Tuning a nanobody against a Pseudoalteromonas protein

The target is a TIGR02444 family protein from Pseudoalteromonas. Its site is mostly helical, with a hydrophobic patch bordered by lysines and arginines. The binder is a 120-residue nanobody, numbered sequentially rather than by an antibody scheme. Every structure and binding effect here comes from computation, not experiment.

Target sequence: MTSPNKTKTVDISAEGFWHFSCEEYAQNKYYSKGKQSFNLLELQNKFGKNVNICLLMLYLDKFQIKSNQEVLLKLIQTITHFDTTYLLPLRMLRKKLKSQYDDIELYKSIRSKLLDAELLMEKHQQSQLIVTLKNYSLTHNDLVDNLSFYLNFNEKLI

Starting nanobody: QVQLQESGGGLVQPGGSLRLSCAASGSIDIVFVQGWYRQTPGNQRELVATIFGNIPRPYADSLKGRFTISRENAENTVYLQMNSLKPEDTAIYYCKYIDLLEDDTLVDYWGQGTQVTVSS

In silico complex, binder last:
């Protein structure tokens, strides 16, 4: 019987992570936070969590790989500049366009193209997270809940 | 209000092919996800194939190379090409759209389903 505490090399890829993420979005699942449940966009919009980090935590849970505070801090650091500089402003632009001009045909086309660009930038962010993750050796653990660990993480430590 | 209508199901012999289609009507704010699911009696619906925005689509590994999802005409119609059909592909096939509203609310729309039966 092999040791339960052996470090396991993670064989994950940006392609596999993106595939998993698309499947999770297609199911539109709800995840526990305290006594309530929220979908991924609600975790982002109500609690300031990064959806790609949420998805990565779920992906690690699928493989029974346990994260830790050091790894999580680096993952957050990896995406913070890109989020604040590019993704968040793009999302706000997309949302503001609807609230200002509701019934033009061109608006629907523009918004769709903005969403497409946003999704490609999110896919790129997933690639950066995988690169960061691969710098660490992570432990297999039969009982993991990395998503809850992230959702309860105190961001003041950054 | 969005309504989805599947068509193209039916009875086919093992090794045969079917093409399912799903037409959407009504006002969609923005198409976030389009996909096909299937369900056998006593089981939950399982994802078959999906298109996420305009980004390359994922497939379940067991269906790789046999099922192809595609889209036409500004996201109004989505197709599932099913080749090399097996008896275990027998199920009700459902089309799903997820609309992304302005406030980032995701709204699921489901079709009524179309029966696919693979038997000799």
């Amino acid at each position: 019987m092999t040791s339960p505490n052996k470090t396991k090399t993670v064989d994950i890829s940006a392609e596999g992570f993106w595939h998993f993420s698309c499947e999770e979005y297609a199911q539109n699942k709800y995840y526990s936070k305290g006594k309530q449940s929220f979908n991924l966009l609600e975790l982002q919009n109500k609690f300031g969590k990064n959806v790609n980090i949420c998805l990565l935590m779920l992906y690690l849970d699928k493989f029974q790989i346990k994260s830790n505070q050091e790894v999580l801090l680096k993952l957050i650091q990896t995406i913070t500049h890109f989020d604040t500089t590019y993704l968040l402003p793009l999302r706000m632009l997309r949302k503001k366009l609807k609230s200002q001009y509701d019934d033009i045909e061109l608006y629907k086309s523009i918004r769709s193209k903005l969403l497409d660009a946003e999704l490609l930038m999110e896919k790129h962010q997933q690639s950066q997270l995988i690169v960061t993750l691969k710098n660490y050796s992570l432990t297999h653990n039969d009982l993991v809940d990395n998503l809850s660990f992230y959702l309860n993480f105190n961001e003041k430590l950054i | 209000q969005v309504q989805l209508q599947e068509s193209g199901g039916g009875l086919v012999q093992p090794g045969g092919s079917l093409r399912l289609s799903c037409a959407a009507s009504g006002s969609i704010d923005i198409v976030f996800v389009q996909g096909w699911y299937r369900q056998t009696p006593g089981n939950q619906r399982e994802l078959v194939a999906t298109i996420f925005g305009n980004i390359p689509r994922p497939y379940a590994d067991s269906l790789k190379g046999r099922f192809t999802i595609s889209r036409e005409n500004a996201e109004n119609t989505v197709y599932l090409q099913m080749n090399s059909l097996k008896p275990e592909d027998t199920a009700i096939y459902y089309c799903k759209y997820i609309d992304l509203l302005e406030d980032d609310t995701l709204v699921d729309y489901w079709g009524q389903g179309t029966q696919v039966t693979v038997s000799s």

Each trial alters the best design so far, called the template. Changes are always on the binder.

If the CDR2 changes F52L and I55V were made, would the binder lose grip? Prediction: no, its grip tightens. Leu52 keeps the phenylalanine's contacts with target Trp18, Cys22, Tyr25 and Leu119, and Val55 keeps the isoleucine's with Trp18, Leu119 and Leu120. Binder Arg57 gains a hydrogen bond to target His19. Smaller side chains may let the loop settle better on this hydrophobic patch. Both changes enter the template.

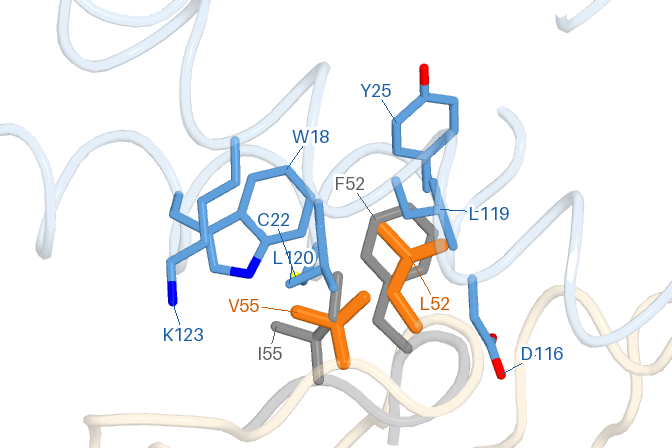
F52L and I55V near target Trp18, Tyr25 and Leu119, with old side chains gray, new ones orange and target residues blue. Each close-up shows one of several predicted models, with close polar atoms joined by dashes; the text follows the consensus of the predictions, so the two can differ.

Do Y59R in CDR2 and E102W in CDR3 improve, impair or maintain binding? Prediction: they likely impair it. Tyr59 only grazes target His19, and arginine finds no lasting partner. Trp102 still meets target Lys98 but loses the glutamate's hydrogen bond to Tyr107, while binder Asp104 loses its salt bridge to target Arg94. An acid probably suits this basic area better. The template stays.

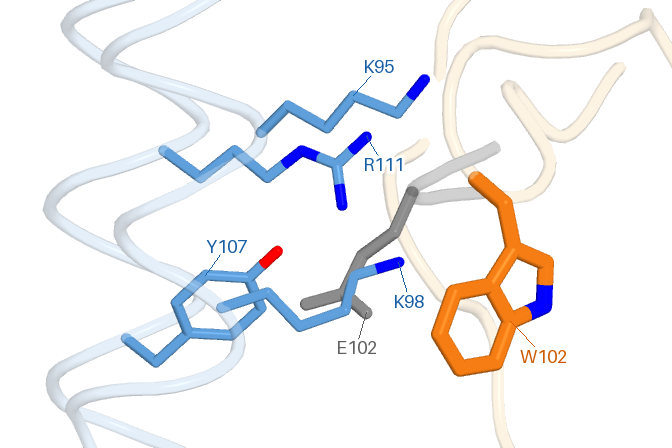
E102W near target Lys98 and Tyr107.

How do I30L in CDR1 and L100R in CDR3 affect the favourability of binding? Prediction: it goes up. Leu30 adds target Ser112 to the isoleucine's contacts with Arg111 and Leu115. Arg100 keeps a backbone hydrogen bond to target Arg111 and trades Leu115 for Leu41, but brings positive charge close to Arg94 and Arg111. Better CDR1 packing may outweigh that repulsion. Both changes are carried forward.

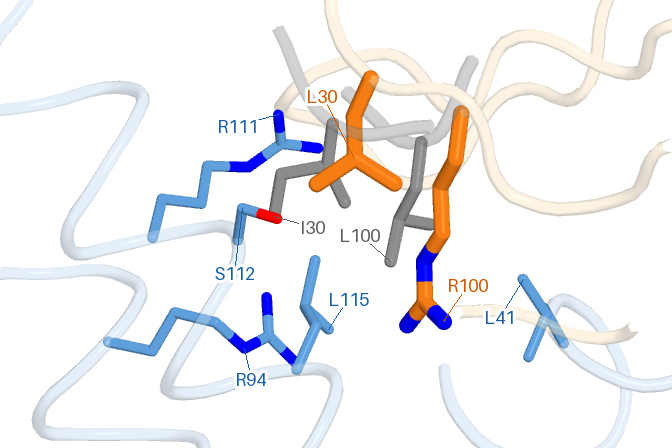
I30L and L100R near target Leu41, Arg111 and Leu115.

Would P58Y in CDR2 with D104G in CDR3 mature affinity? Prediction: no, it erodes sharply. In the template, Pro58 has no stable partner, while Asp104 rests against target Leu41 and hydrogen-bonds to Asn45. The variant cannot be placed reliably, so its contacts are unknown. Glycine may remove an anchor and slacken the loop. Neither change is kept.

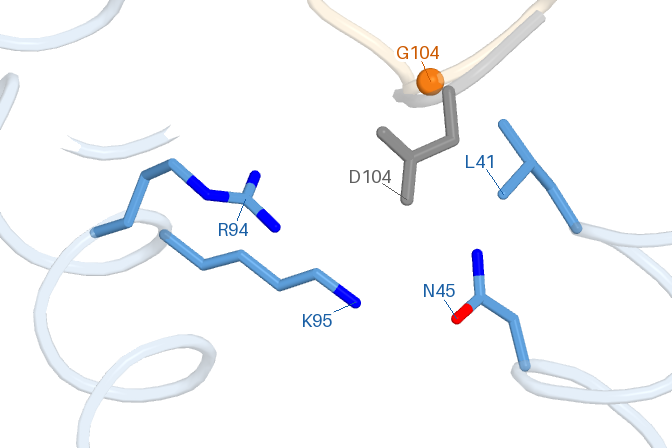
D104G near target Leu41 and Asn45, with the variant laid onto the template's pose.

Would you expect P58Y with the CDR3 change D103E to loosen the hold? Prediction: yes, greatly. Both positions go from no lasting contact to new ones: Tyr58 meets target His19, Cys22 and Glu23, and Glu103 forms a salt bridge with Arg94. But the pose shifts, and binder Leu30 leaves target Arg111, Ser112 and Leu115. That loss may outweigh the gains. The template stands.

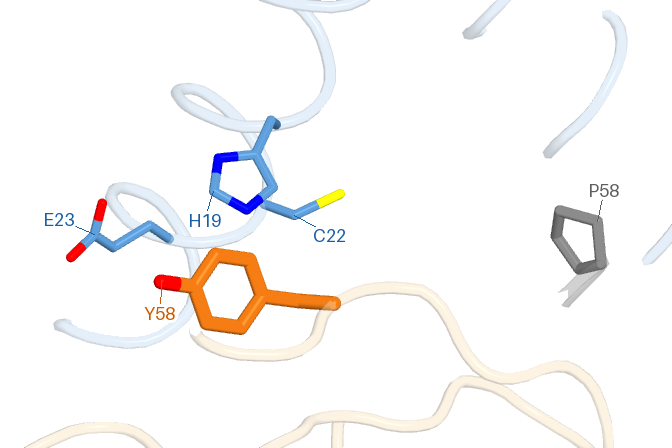
P58Y near target His19, Cys22 and Glu23, with the old binder laid onto the new pose.

Would the binder lose grip with P56A in CDR2 and D104G? Prediction: yes, it loosens a great deal. Position 56 is marginal either way, brushing target Leu120 and Lys123 as proline, and Trp18 and Cys22 as alanine. Gly104 loses the hydrogen bond to target Asn45 and hardly reaches Leu41, which makes it the likelier cause. The pair is dropped.

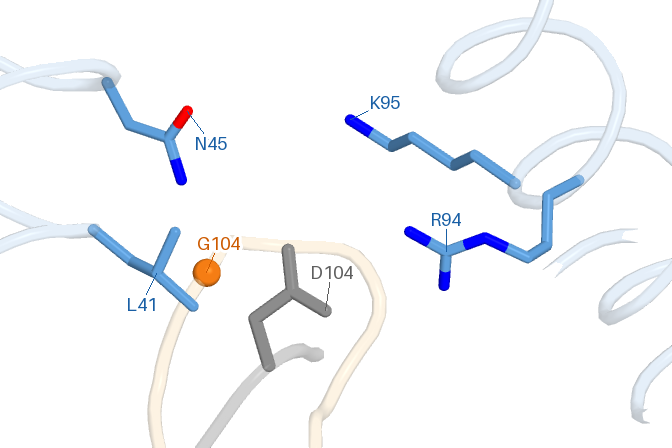
D104G near target Leu41, Asn45, Arg94 and Lys95.

Do the CDR1 changes V31I and V33A improve, impair or maintain binding? Prediction: they likely maintain it. Neither residue at position 31 engages the target steadily. The shorter Ala33 keeps target Ala26 but loses Tyr25, and nearby hydrogen bonding shifts toward target Gln27. Gains and losses seem to cancel, and the template is unchanged.

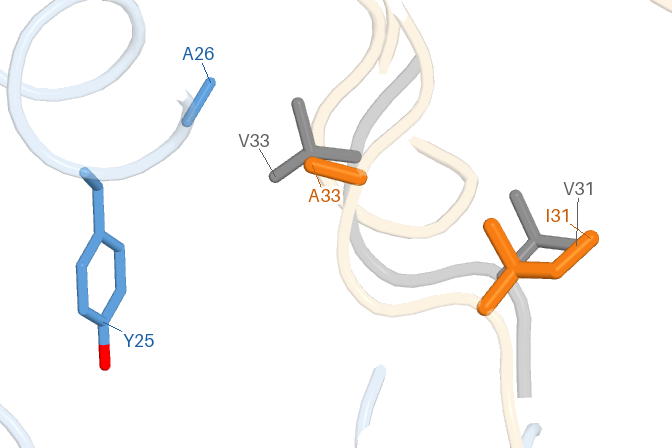
V31I and V33A, with target Tyr25 and Ala26.

What do P56A and R100L do to the favourability of binding? Prediction: it goes up. Ala56 again only skims target Trp18 and Cys22. Leu100 removes the positive charge beside target Arg94 and Arg111, keeps the backbone bond to Arg111 and returns to Leu115. Binder Asn54 also gains a hydrogen bond to target Ser112. Charge relief and a less constrained CDR2 could each contribute. Both changes join the template.

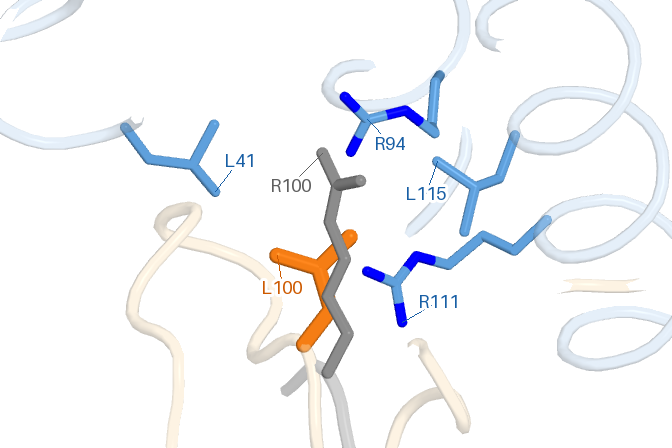
R100L near target Arg94, Arg111 and Leu115.

On this template, would P58Y with D104G mature affinity? Prediction: no, it erodes. Tyr58 trades the proline's contact with target Cys22 for His19 and Glu23. Gly104 forfeits the salt bridges that Asp104 now makes with target Arg94 and Lys95. All three trials with this glycine fare worse, suggesting that the aspartate matters, though it is never changed alone. The template stays.

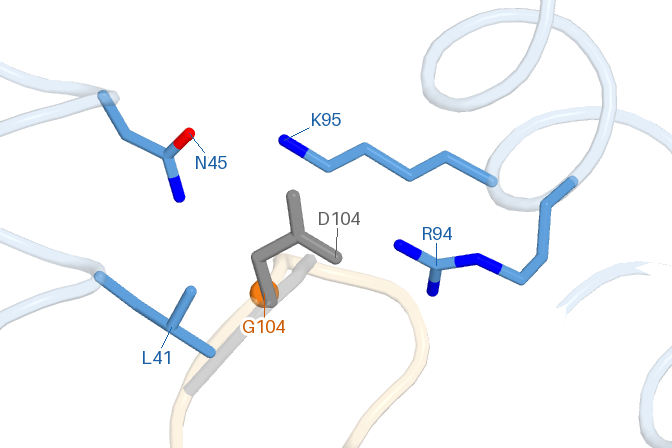
D104G near target Arg94 and Lys95.

Would L100R with D103E loosen the hold? Prediction: no, it is about the same. Arg100 keeps target Leu115 and adds Leu41 and a salt bridge to Glu118, but sits near Arg91 and Arg94. Unlike the idle aspartate, Glu103 pairs with target Arg94 and Arg111, while binder Asp104 loses Arg94. The charges appear to swap partners without net benefit, and neither change is kept.

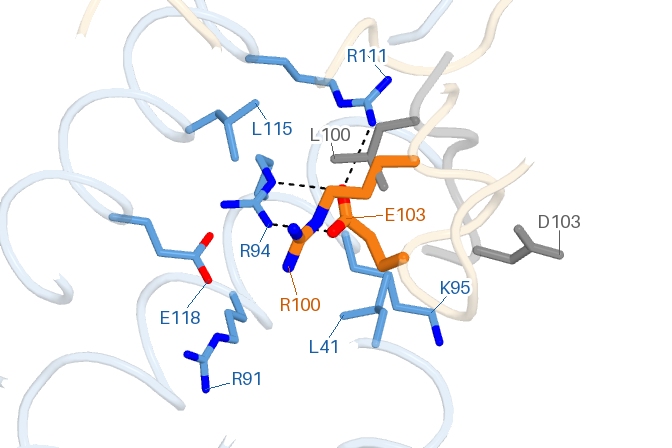
L100R and D103E near target Arg94, Arg111 and Glu118.

If P58Y and L100R were made together, would the binder lose grip? Prediction: no, its grip stays much the same. Tyr58 keeps target Cys22 and adds His19 and Glu23. Arg100 retains the backbone bond and Leu115 contact and adds Leu41, again close to the target's positive Arg94 and Arg111. Extra packing may offset repulsion, so neither residue seems harmful in every setting. The template stands.

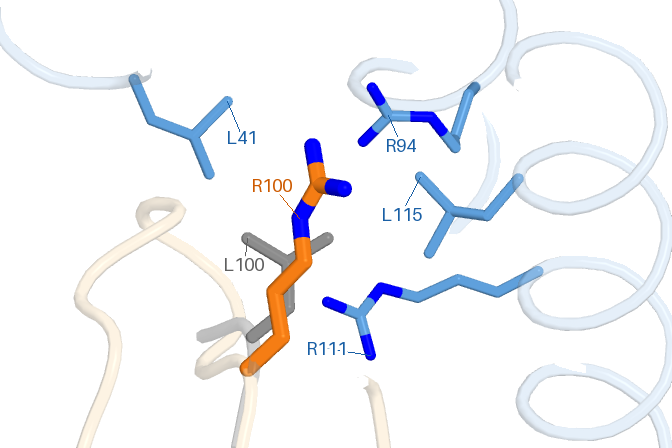
L100R near target Leu41, Arg94, Arg111 and Leu115.

Do D29G in CDR1 and L100H improve, impair or maintain binding? Prediction: they likely impair it severely. Asp29 only brushes target Lys108 and Arg111, and glycine brushes just Lys108. His100 keeps the leucine's contacts and adds target Leu41, while binder Glu102 loses its bond to target Tyr107. These contacts do not explain so large a drop, though losing an acid near basic residues could contribute. Both changes are set aside.

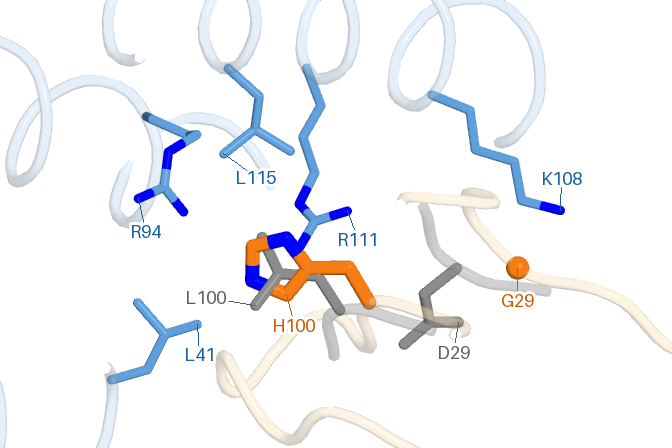
D29G and L100H near target Lys108, Arg111 and Leu115.

How do Y59H and the CDR3 change I98E affect the favourability of binding? Prediction: it falls steeply, and no dependable placement emerges. In the template, Tyr59 lightly touches target His19 and Glu23, while Ile98 sits against Ala26. A glutamate there would put charge against a methyl group, a plausible cause. The template is retained.

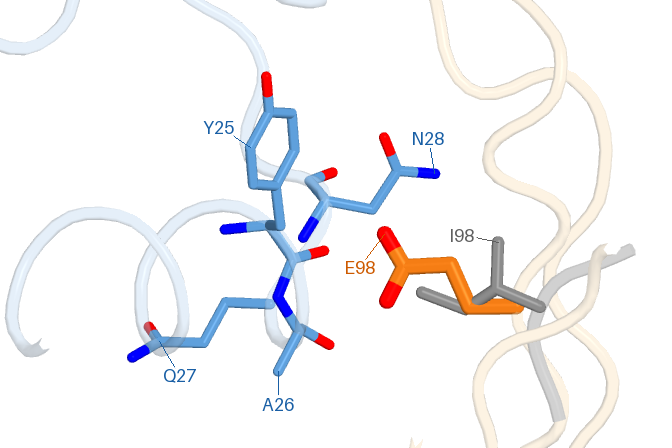
I98E near target Tyr25 and Ala26, with the variant laid onto the template's pose.

Would L30P with L52T mature affinity? Prediction: no, it erodes sharply, and the binding position becomes uncertain. In the template, Leu30 covers target Arg111, Ser112 and Leu115, and Leu52 covers Cys22, Tyr25 and Leu119. Proline may distort CDR1, and the shorter, polar threonine may leave the hydrophobic patch poorly covered. Neither is adopted.

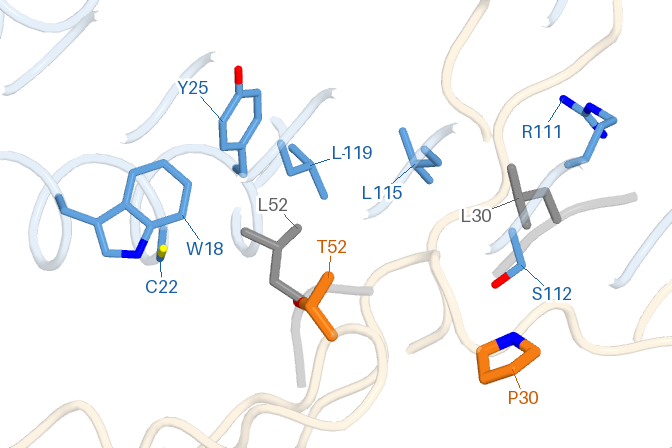
L30P and L52T near target Tyr25, Leu115 and Leu119, with the variant laid onto the template's pose.

Would you expect the CDR3 changes I98T and L106M to loosen the hold? Prediction: yes, it loosens. Met106 preserves the leucine's contacts with target Asn28 and Leu41, but Thr98 loses the isoleucine's contact with Ala26. As with glutamate, a more polar residue at position 98 seems the likelier problem. The template stays.

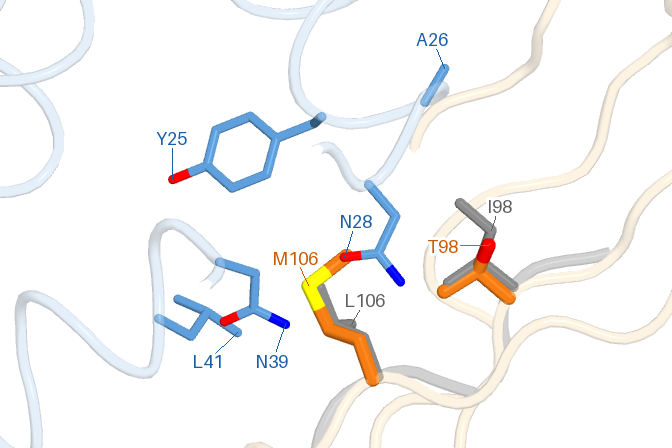
I98T and L106M near target Ala26, Asn28 and Leu41.

The best design overall comes from the eighth trial and differs from the start by I30L, F52L, I55V and P56A. It is predicted to bind far better than the start, with a confidently modelled interface.

Final nanobody: QVQLQESGGGLVQPGGSLRLSCAASGSIDLVFVQGWYRQTPGNQRELVATILGNVARPYADSLKGRFTISRENAENTVYLQMNSLKPEDTAIYYCKYIDLLEDDTLVDYWGQGTQVTVSS

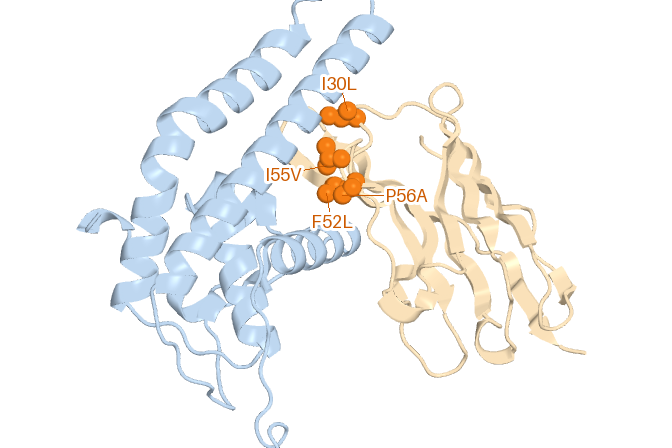
The whole final complex, with the target pale blue, the binder pale orange and side chains that differ from the start as orange spheres.

So what does this target want? The predictions favor medium-sized aliphatic side chains on its hydrophobic surface: binder Leu30 against target Leu115, Leu52 and Val55 around Leu119, and Ile98 against Ala26. Binder Phe32 and Leu106 add packing, while Tyr37, Asn54, Lys96 and Asp108 supply hydrogen bonds.

On the basic side, they favor acids in CDR3, with Asp104 facing target Arg94 and Lys95, and Glu102 reaching Tyr107. Leucine suits binder position 100, though arginine is tolerated in some combinations.

They argue against glycine at binder position 104, polar residues at 98, and the pairs L30P with L52T and D29G with L100H. Added contacts count for little when they displace existing ones. Since every trial makes two changes, each single-position preference remains an inference.